# Designing a minibinder against a methyltransferase domain protein

The target is a methyltransferase type 11 domain-containing protein from Katanobacteria.

Target sequence: MKHLFKNSLSIYEYFVDYLLRKYLRKTTEVFDCGCGNGDHTSIAKRYSNKVTGGDFVNFLNPKYDIEFRKISEGYYGNKNEFDVVISFDVIEHVKDPHLYLKMLADIVKSGGVIIIGTPNRLRLSNKIIELIHGKITFPRNLGYHLESGGEIIHIQEFTMPELIDLGKGVPGLKVVEKLSGFLGLYTPLGALGIKSTGQHSLIKFAQHLFIVYNVTK

Starting binder: MEEKELKKFKKELLKQAIEQAKGAEKYLEKLKEKNPEYAKTYVKDSLKQVNKFMKALAKGDKELKKLYDKAFEIYRKAFEKAEKKLKQ

Predicted starting complex, target first:
């Protein structure tokens, strides 16, 4: 394959699209918690007409035409407001992930879902870093990313078993799908690896974790 | 069994690194157009990083070492050409 110079956003968008195609319909009320500039929120708009992006500050790119909602530590939305809540690249920045997941569950209707995406602590690049530089500790500064623009600080990183256990700690949540994606390495020149949807024998070293919880109240 | 599957995966990554290296000059030219000063620093850091990752992938295996040597040589040539162009 000659075109492996894809940035992480392109590969990430593939997995986001794969999941959202399954769970979203035109009338699905969707909340993107931690929407940022709206890149993955805009993918939800391919499938639903009722998409709201939420963040502490409105950084939405106007080209996406996304409804914005300001969130705070005590308020993400009204109880039972949404059919689907998505949260991508947020939970690794959160001090209390159990409370965070509980607050997401609060705003989801009974029978709805929460979709979480987060980097895998066991990803191949972390394994290589540990072989070269020793144990990785948290909080962790991942440095400045030219293409994403800004410092990235992870308070913690999760494994898939830890995400499963996190859901067990929130009443009414049940894991209904697990997806580990992109078995490979991001390099400064692009990505090396294979897209994988969870069946490879080495999938525990995939870059991205996605988990879907069903909410029953 | 995991060792056999791991070697197959490492081999695939190194083969992809060879293909990436063949396109590196064009990619670096596009980066120069976007931000010339970043391109100068990025070229040096990128070669160093790619070498570390590919060397780690090939450690302890003669077949993988051959793939690593090929990928690194192509990368080195592409980066030297890109550095020459960046000097005006």
């Amino acid at each position: 394959m000659k075109h492996l110079f894809k940035n992480s956003l392109s590969i990430y968008e593939y997995f986001v699209d794969y999941l959202l195609r399954k769970y979203l319909r035109k009338t699905t009320e969707v909340f993107d918690c931690g929407c940022g500039n709206g890149d993955h929120t805009s993918i939800a708009k391919r499938y639903s007409n009722k998409v709201t992006g939420g963040d502490f500050v409105n950084f939405l790119n106007p080209k996406y035409d996304i409804e914005f909602r300001k969130i705070s530590e005590g308020y993400y939305g009204n109880k039972n407001e949404f059919d689907v809540v998505i949260s991508f690249d947020v939970i690794e920045h959160v001090k209390d992930p159990h409370l965070y997941l509980k607050m997401l569950a609060d705003i989801v209707k009974s029978g709805g879902v929460i979709i979480i995406g987060t980097p895998n602590r066991l990803r191949l690049s972390n394994k290589i870093i540990e072989l070269i530089h020793g144990k990785i500790t948290f909080p962790r500064n991942l440095g400045y990313h030219l293409e994403s623009g800004g410092e990235i600080i992870h308070i913690q990183e999760f494994t898939m078993p830890e995400l499963i256990d996190l859901g067990k700690g929130v009443p009414g949540l049940k894991v209904v799908e697990k997806l580990s994606g992109f078995l490979g390495l991001y390099t400064p020149l692009g990505a090396l690896g294979i897209k994988s949807t969870g069946q490879h024998s080495l999938i525990k070293f995939a870059q991205h974790l996605f988990i879907v919880y069903n909410v029953t109240k | 069994m995991e060792e056999k599957e791991l070697k197959k995966f490492k081999k695939e990554l190194l083969k992809q690194a060879i293909e990436q290296a063949k396109g590196a000059e064009k990619y670096l030219e596009k980066l120069k157009e976007k931000n010339p000063e970043y391109a100068k620093t990025y070229v040096k850091d990128s070669l160093k990083q790619v070498n570390k990752f590919m060397k780690a992938l090939a450690k302890g295996d003669k077949e993988l070492k051959k793939l690593y040597d090929k990928a690194f040589e192509i990368y080195r040539k592409a980066f030297e050409k890109a550095e020459k162009k960046l000097k005006q």

All structures and shifts in binding described here are computed predictions, and none has been checked by experiment.

## Tyrosines beside the target's P188–L189 loop

The first mutant, Y27L in binder helix 1, is predicted to be harmless. Y27 rests against target L189, whereas the shorter leucine only grazes it, suggesting that this contact contributes little. The starting design remains the reference, the best design so far and the basis of the next mutant.

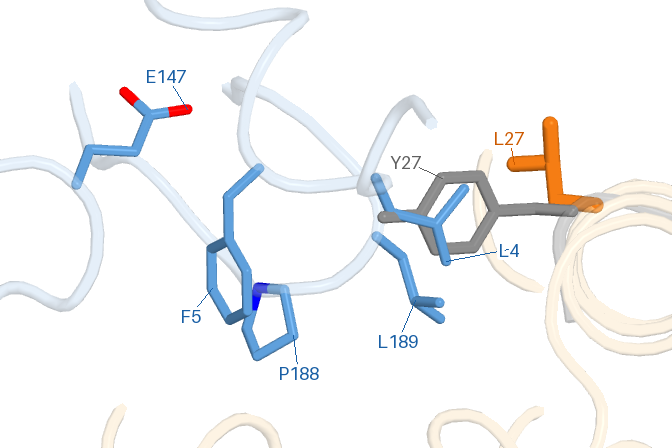
Binder change Y27L near target P188 and L189, with the old side chain gray, the new one orange and target residues blue. Only one of the repeated predictions is pictured each time, with dashes for its possible hydrogen bonds; only those that persist from model to model count as bonds in the text.

Y42N, in helix 2, leaves predicted affinity about the same and is not kept. Y42 packs against target P188 and L189 and hydrogen-bonds to the P188 backbone; asparagine makes no lasting contact. Binder Y27 takes over the hydrogen bond, which may offset the loss.

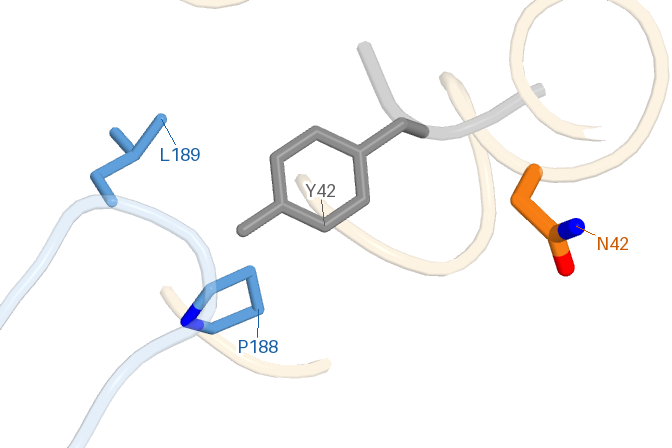
Y42N beside target P188 and L189.

## The binding face of helix 2

With L57F, predicted binding is essentially unchanged. Leucine touches target L185, and the larger ring also reaches target I128. The binder shifts, gaining some contacts and losing others, so the extra bulk seems to bring no net benefit. L57 stays.

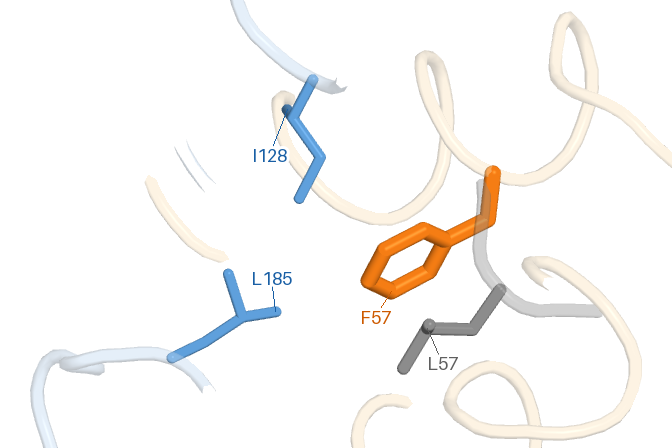
L57F with target I128 and L185.

K52E is predicted to be helpful and becomes the reference. Lysine only brushes target H133, and glutamate lies just as loosely against I132 and H133. Elsewhere, binder M54 gains contact with target L192. The charge reversal may matter, but these contacts offer no clear explanation.

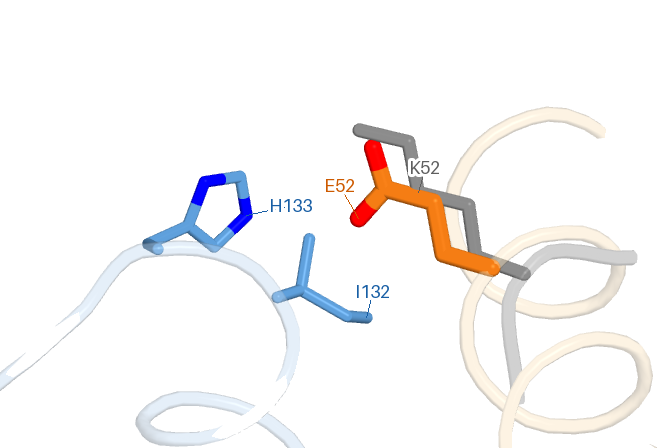
K52E near target I132 and H133.

The Q49D mutant is predicted to bind more weakly and is discarded. Both side chains lie against target P188, while a few contacts change elsewhere. A plausible cost is placing a short, charged group beside a nonpolar ring, where it gives up water without finding a partner.

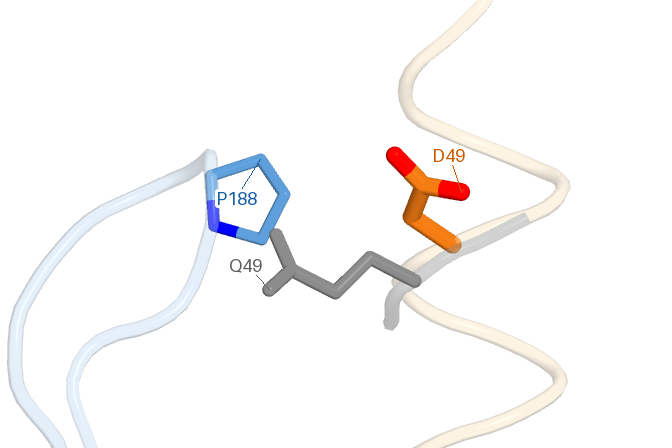
Q49D against target P188.

Predicted affinity is higher for Y42F, which is carried forward. Removing the hydroxyl ends the hydrogen bond to the target's P188 backbone, but the ring now covers both P188 and L189. Binder V50 also meets P188, and binder Q20 bonds to the target's G190 backbone. Together with Y42N, this suggests that the hydrogen bond from position 42 is dispensable and that a purely nonpolar ring suits the loop best of the three.

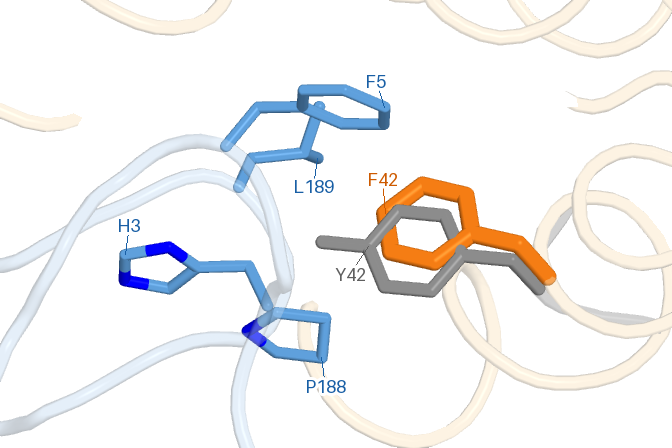
Y42F with target H3, F5, P188 and L189.

## The glutamines of helix 1

Q16W is predicted to be very harmful and is rejected. Q16 lies against target G193 and hydrogen-bonds to its backbone. With tryptophan, the binder cannot be placed reliably on the target, perhaps because the rigid double ring has no room so close to the backbone.

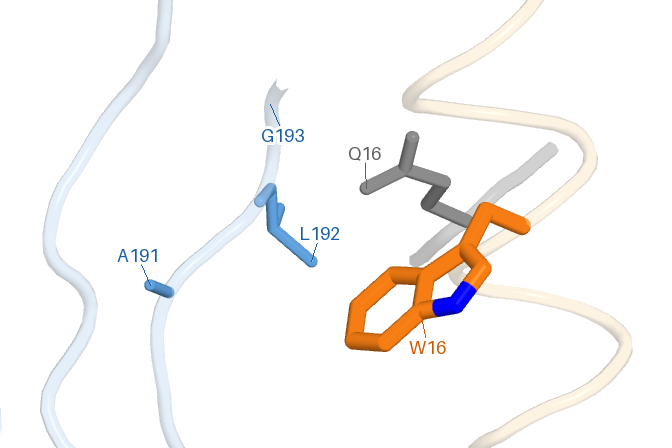
Q16W, laid onto the earlier design's pose, with target A191, L192 and G193.

Q20N is inferior by the score, so glutamine is retained. Q20 hydrogen-bonds to target T187 and the G190 backbone while packing against L189 and L192. Asparagine loses all of these and touches target H3 instead. It offers the same amide, but being one carbon shorter, it probably cannot reach the same partners.

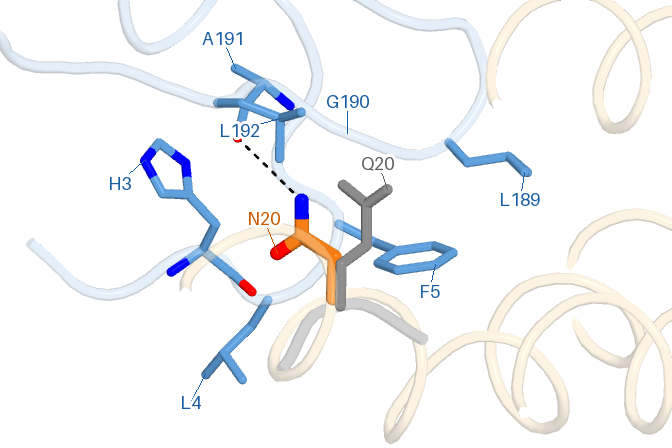
Q20N with target H3, L189, G190 and L192.

## Packing along helices 2 and 3

F53L, in helix 2, is predicted to bind more tightly and becomes the reference. Phenylalanine contacts target I128 and L185; leucine keeps I128 and exchanges L185 for T187. A smaller, more flexible side chain may settle more easily between the target's helix and strand.

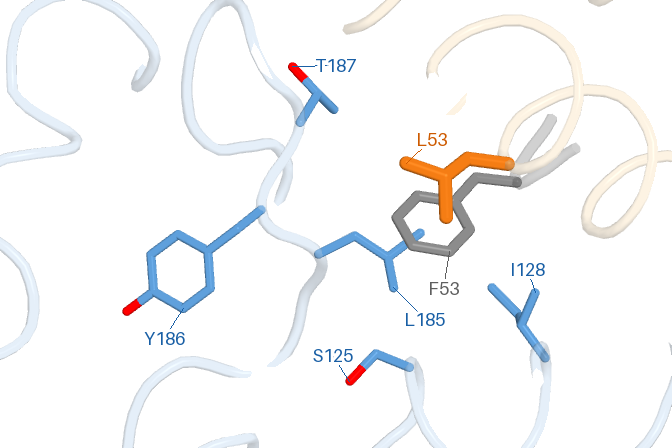
F53L with target I128, L185 and T187.

Q49I makes little difference to predicted affinity and is set aside. Isoleucine sits on target P188 just as glutamine does. Since both uncharged residues serve about equally, aspartate's poorer result may reflect its charge or its weak tendency to form a helix.

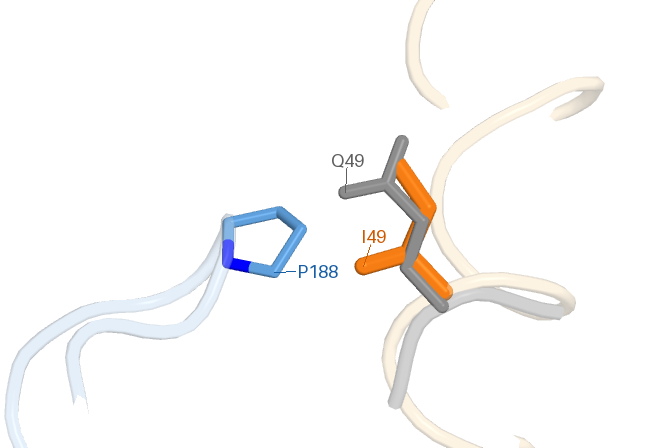
Q49I against target P188.

The helix 3 change F72M is superior by the score and is adopted. Neither residue has a stable contact with the target. Binder M54 regains target L192, a contact lost with Y42F, while binder Y75 leaves target L189. Altered packing within the binder could be responsible, though the contacts do not establish this.

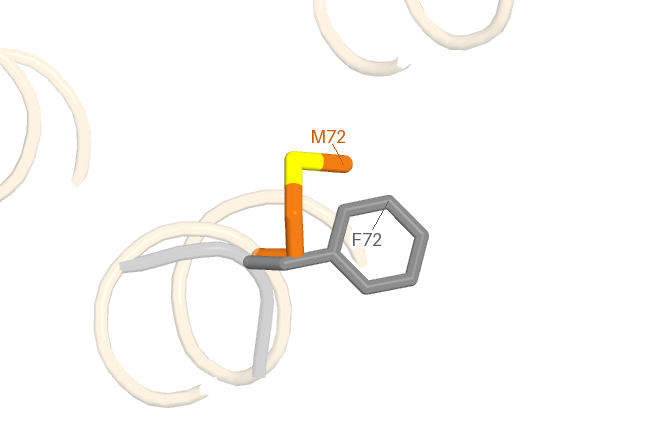
F72M, with no target residue close enough to be drawn.

## Helix 1 and its neighbours

K10F is predicted to be neutral, and the reference stands. Lysine has no steady partner on the target, whereas phenylalanine reaches L124. Meanwhile binder L53 loses target I128, so the new contact may simply replace another.

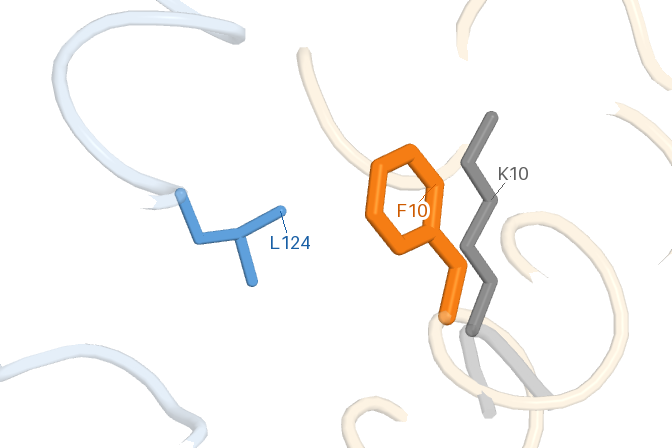
K10F beside target L124.

The triple mutant Q16M, Q49I and V50I is predicted to bind about as well as the reference and is not adopted. M16 trades the hydrogen bond to target G193 for packing on L192 and G193. I49 stays on target P188, and I50 extends from P188 to L189. Individual effects could cancel, but the result is consistent with position 16 accepting a slender, flexible chain more readily than tryptophan.

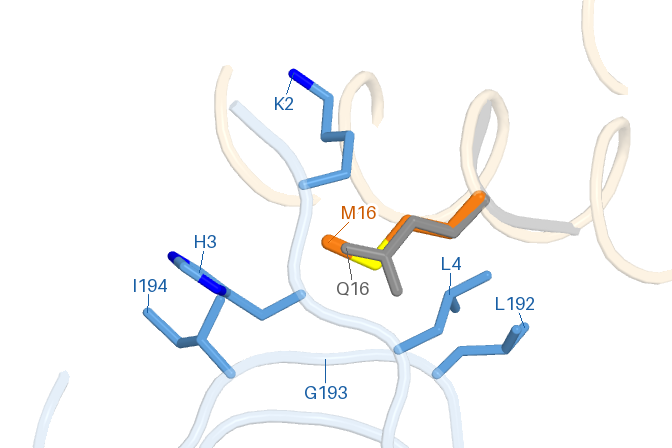
Q16M with target L192, G193 and I194.

Predicted affinity is far lower for F9R, which is dropped. F9 nestles among target L183, G184 and L202, and the arginine mutant yields no trustworthy bound arrangement. Putting a charge into this oily patch probably disrupts an anchor of the interface.

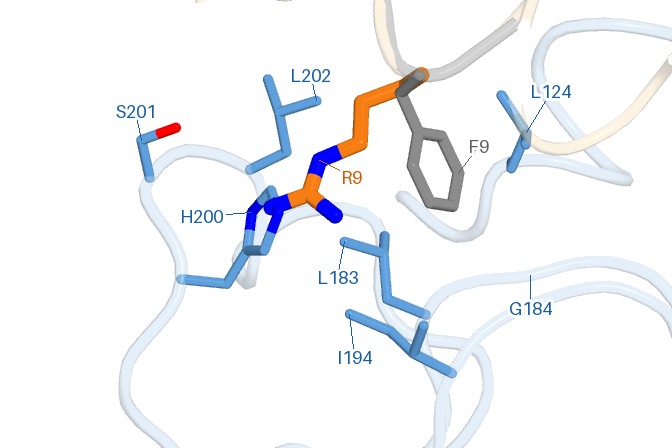
F9R, laid onto the earlier design's pose, with target L124, L183, G184 and L202.

K32G is predicted to be harmless but is not retained. Neither residue engages the target in any sustained way. Glycine tends to destabilize helices, yet no penalty is apparent here.

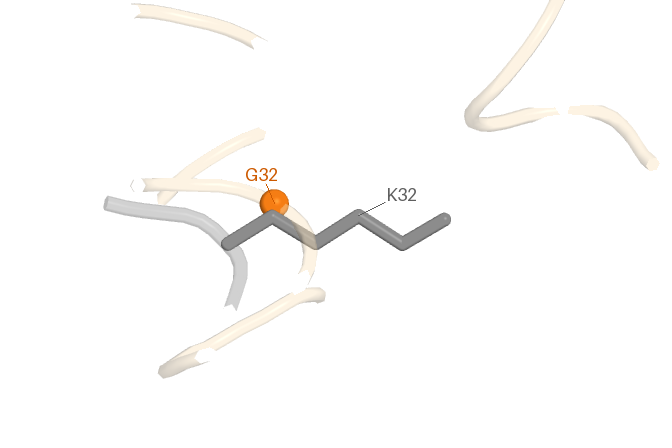
K32G, with no target residue near enough to be shown.

## Helix 2 between the target's loop and helix

Together, V50I, E52L and A56G are predicted to be helpful, and this mutant becomes the reference. I50 adds target L189 to valine's contact with P188. L52 packs against target I132 and H133, where glutamate only skimmed I132. G56 gives up alanine's packing on target I128, and binder L53 moves from I128 to L185. Broader nonpolar coverage may explain the gain, but no single change can be credited; V50I also appears in the earlier, neutral combination.

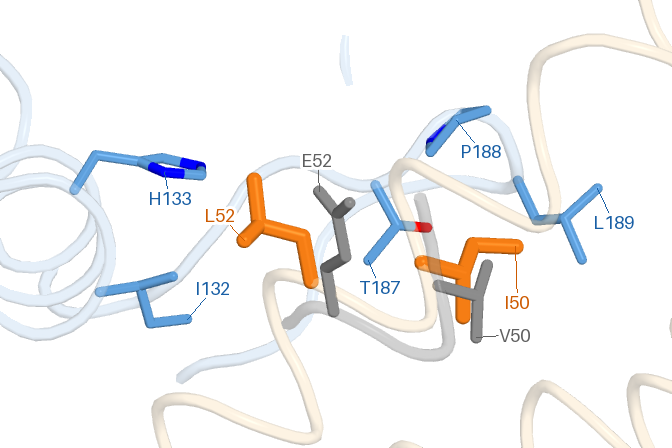
V50I and E52L with target I132, H133, P188 and L189.

## What the target wants from a binder

This last mutant is the best design overall. It differs from the start by Y42F, V50I, K52L, F53L, A56G and F72M, and is predicted to bind far more tightly, with a confidently modelled interface.

Final binder: MEEKELKKFKKELLKQAIEQAKGAEKYLEKLKEKNPEYAKTFVKDSLKQINLLMKGLAKGDKELKKLYDKAMEIYRKAFEKAEKKLKQ

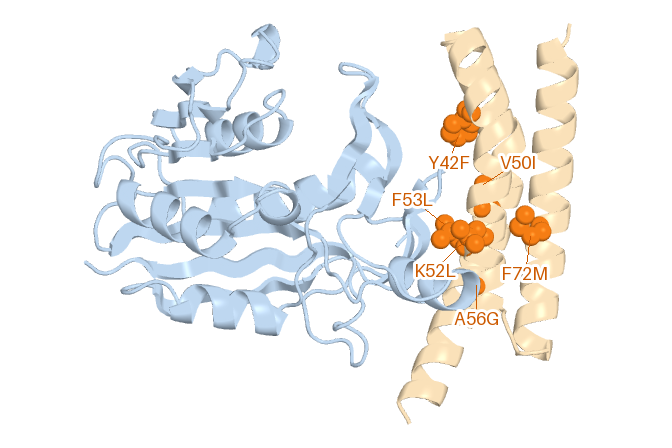
The whole final complex, with the target pale blue, the binder pale orange and side chains that differ from the start as orange spheres.

The predictions favor a largely nonpolar binding face with a few well-placed polar groups. On helix 1, binder F9 fills the patch formed by target L124, L183, G184 and L202. Binder Q20 appears to need its full length to hydrogen-bond to target T187 and G190. Position 16, against the backbone of target G193, suits a slender residue such as glutamine or possibly methionine.

On helix 2, the predictions favor phenylalanine at 42 and an uncharged residue at 49 over the target's P188–L189 loop. Leucine is preferred to phenylalanine at 53 and suffices at 57, both facing target L185. Binder I50 on the loop and L52 against target I132 and H133 are supported only as a group with G56. Methionine is favored at 72, although it makes no steady contact with the target.

The changes to avoid, by these predictions, are arginine in place of the F9 anchor, a bulky ring at 16, a shortened amide at 20 and aspartate at 49. Adding aromatic contacts at 10 or 57 brings no predicted gain, so fit appears to matter more than size.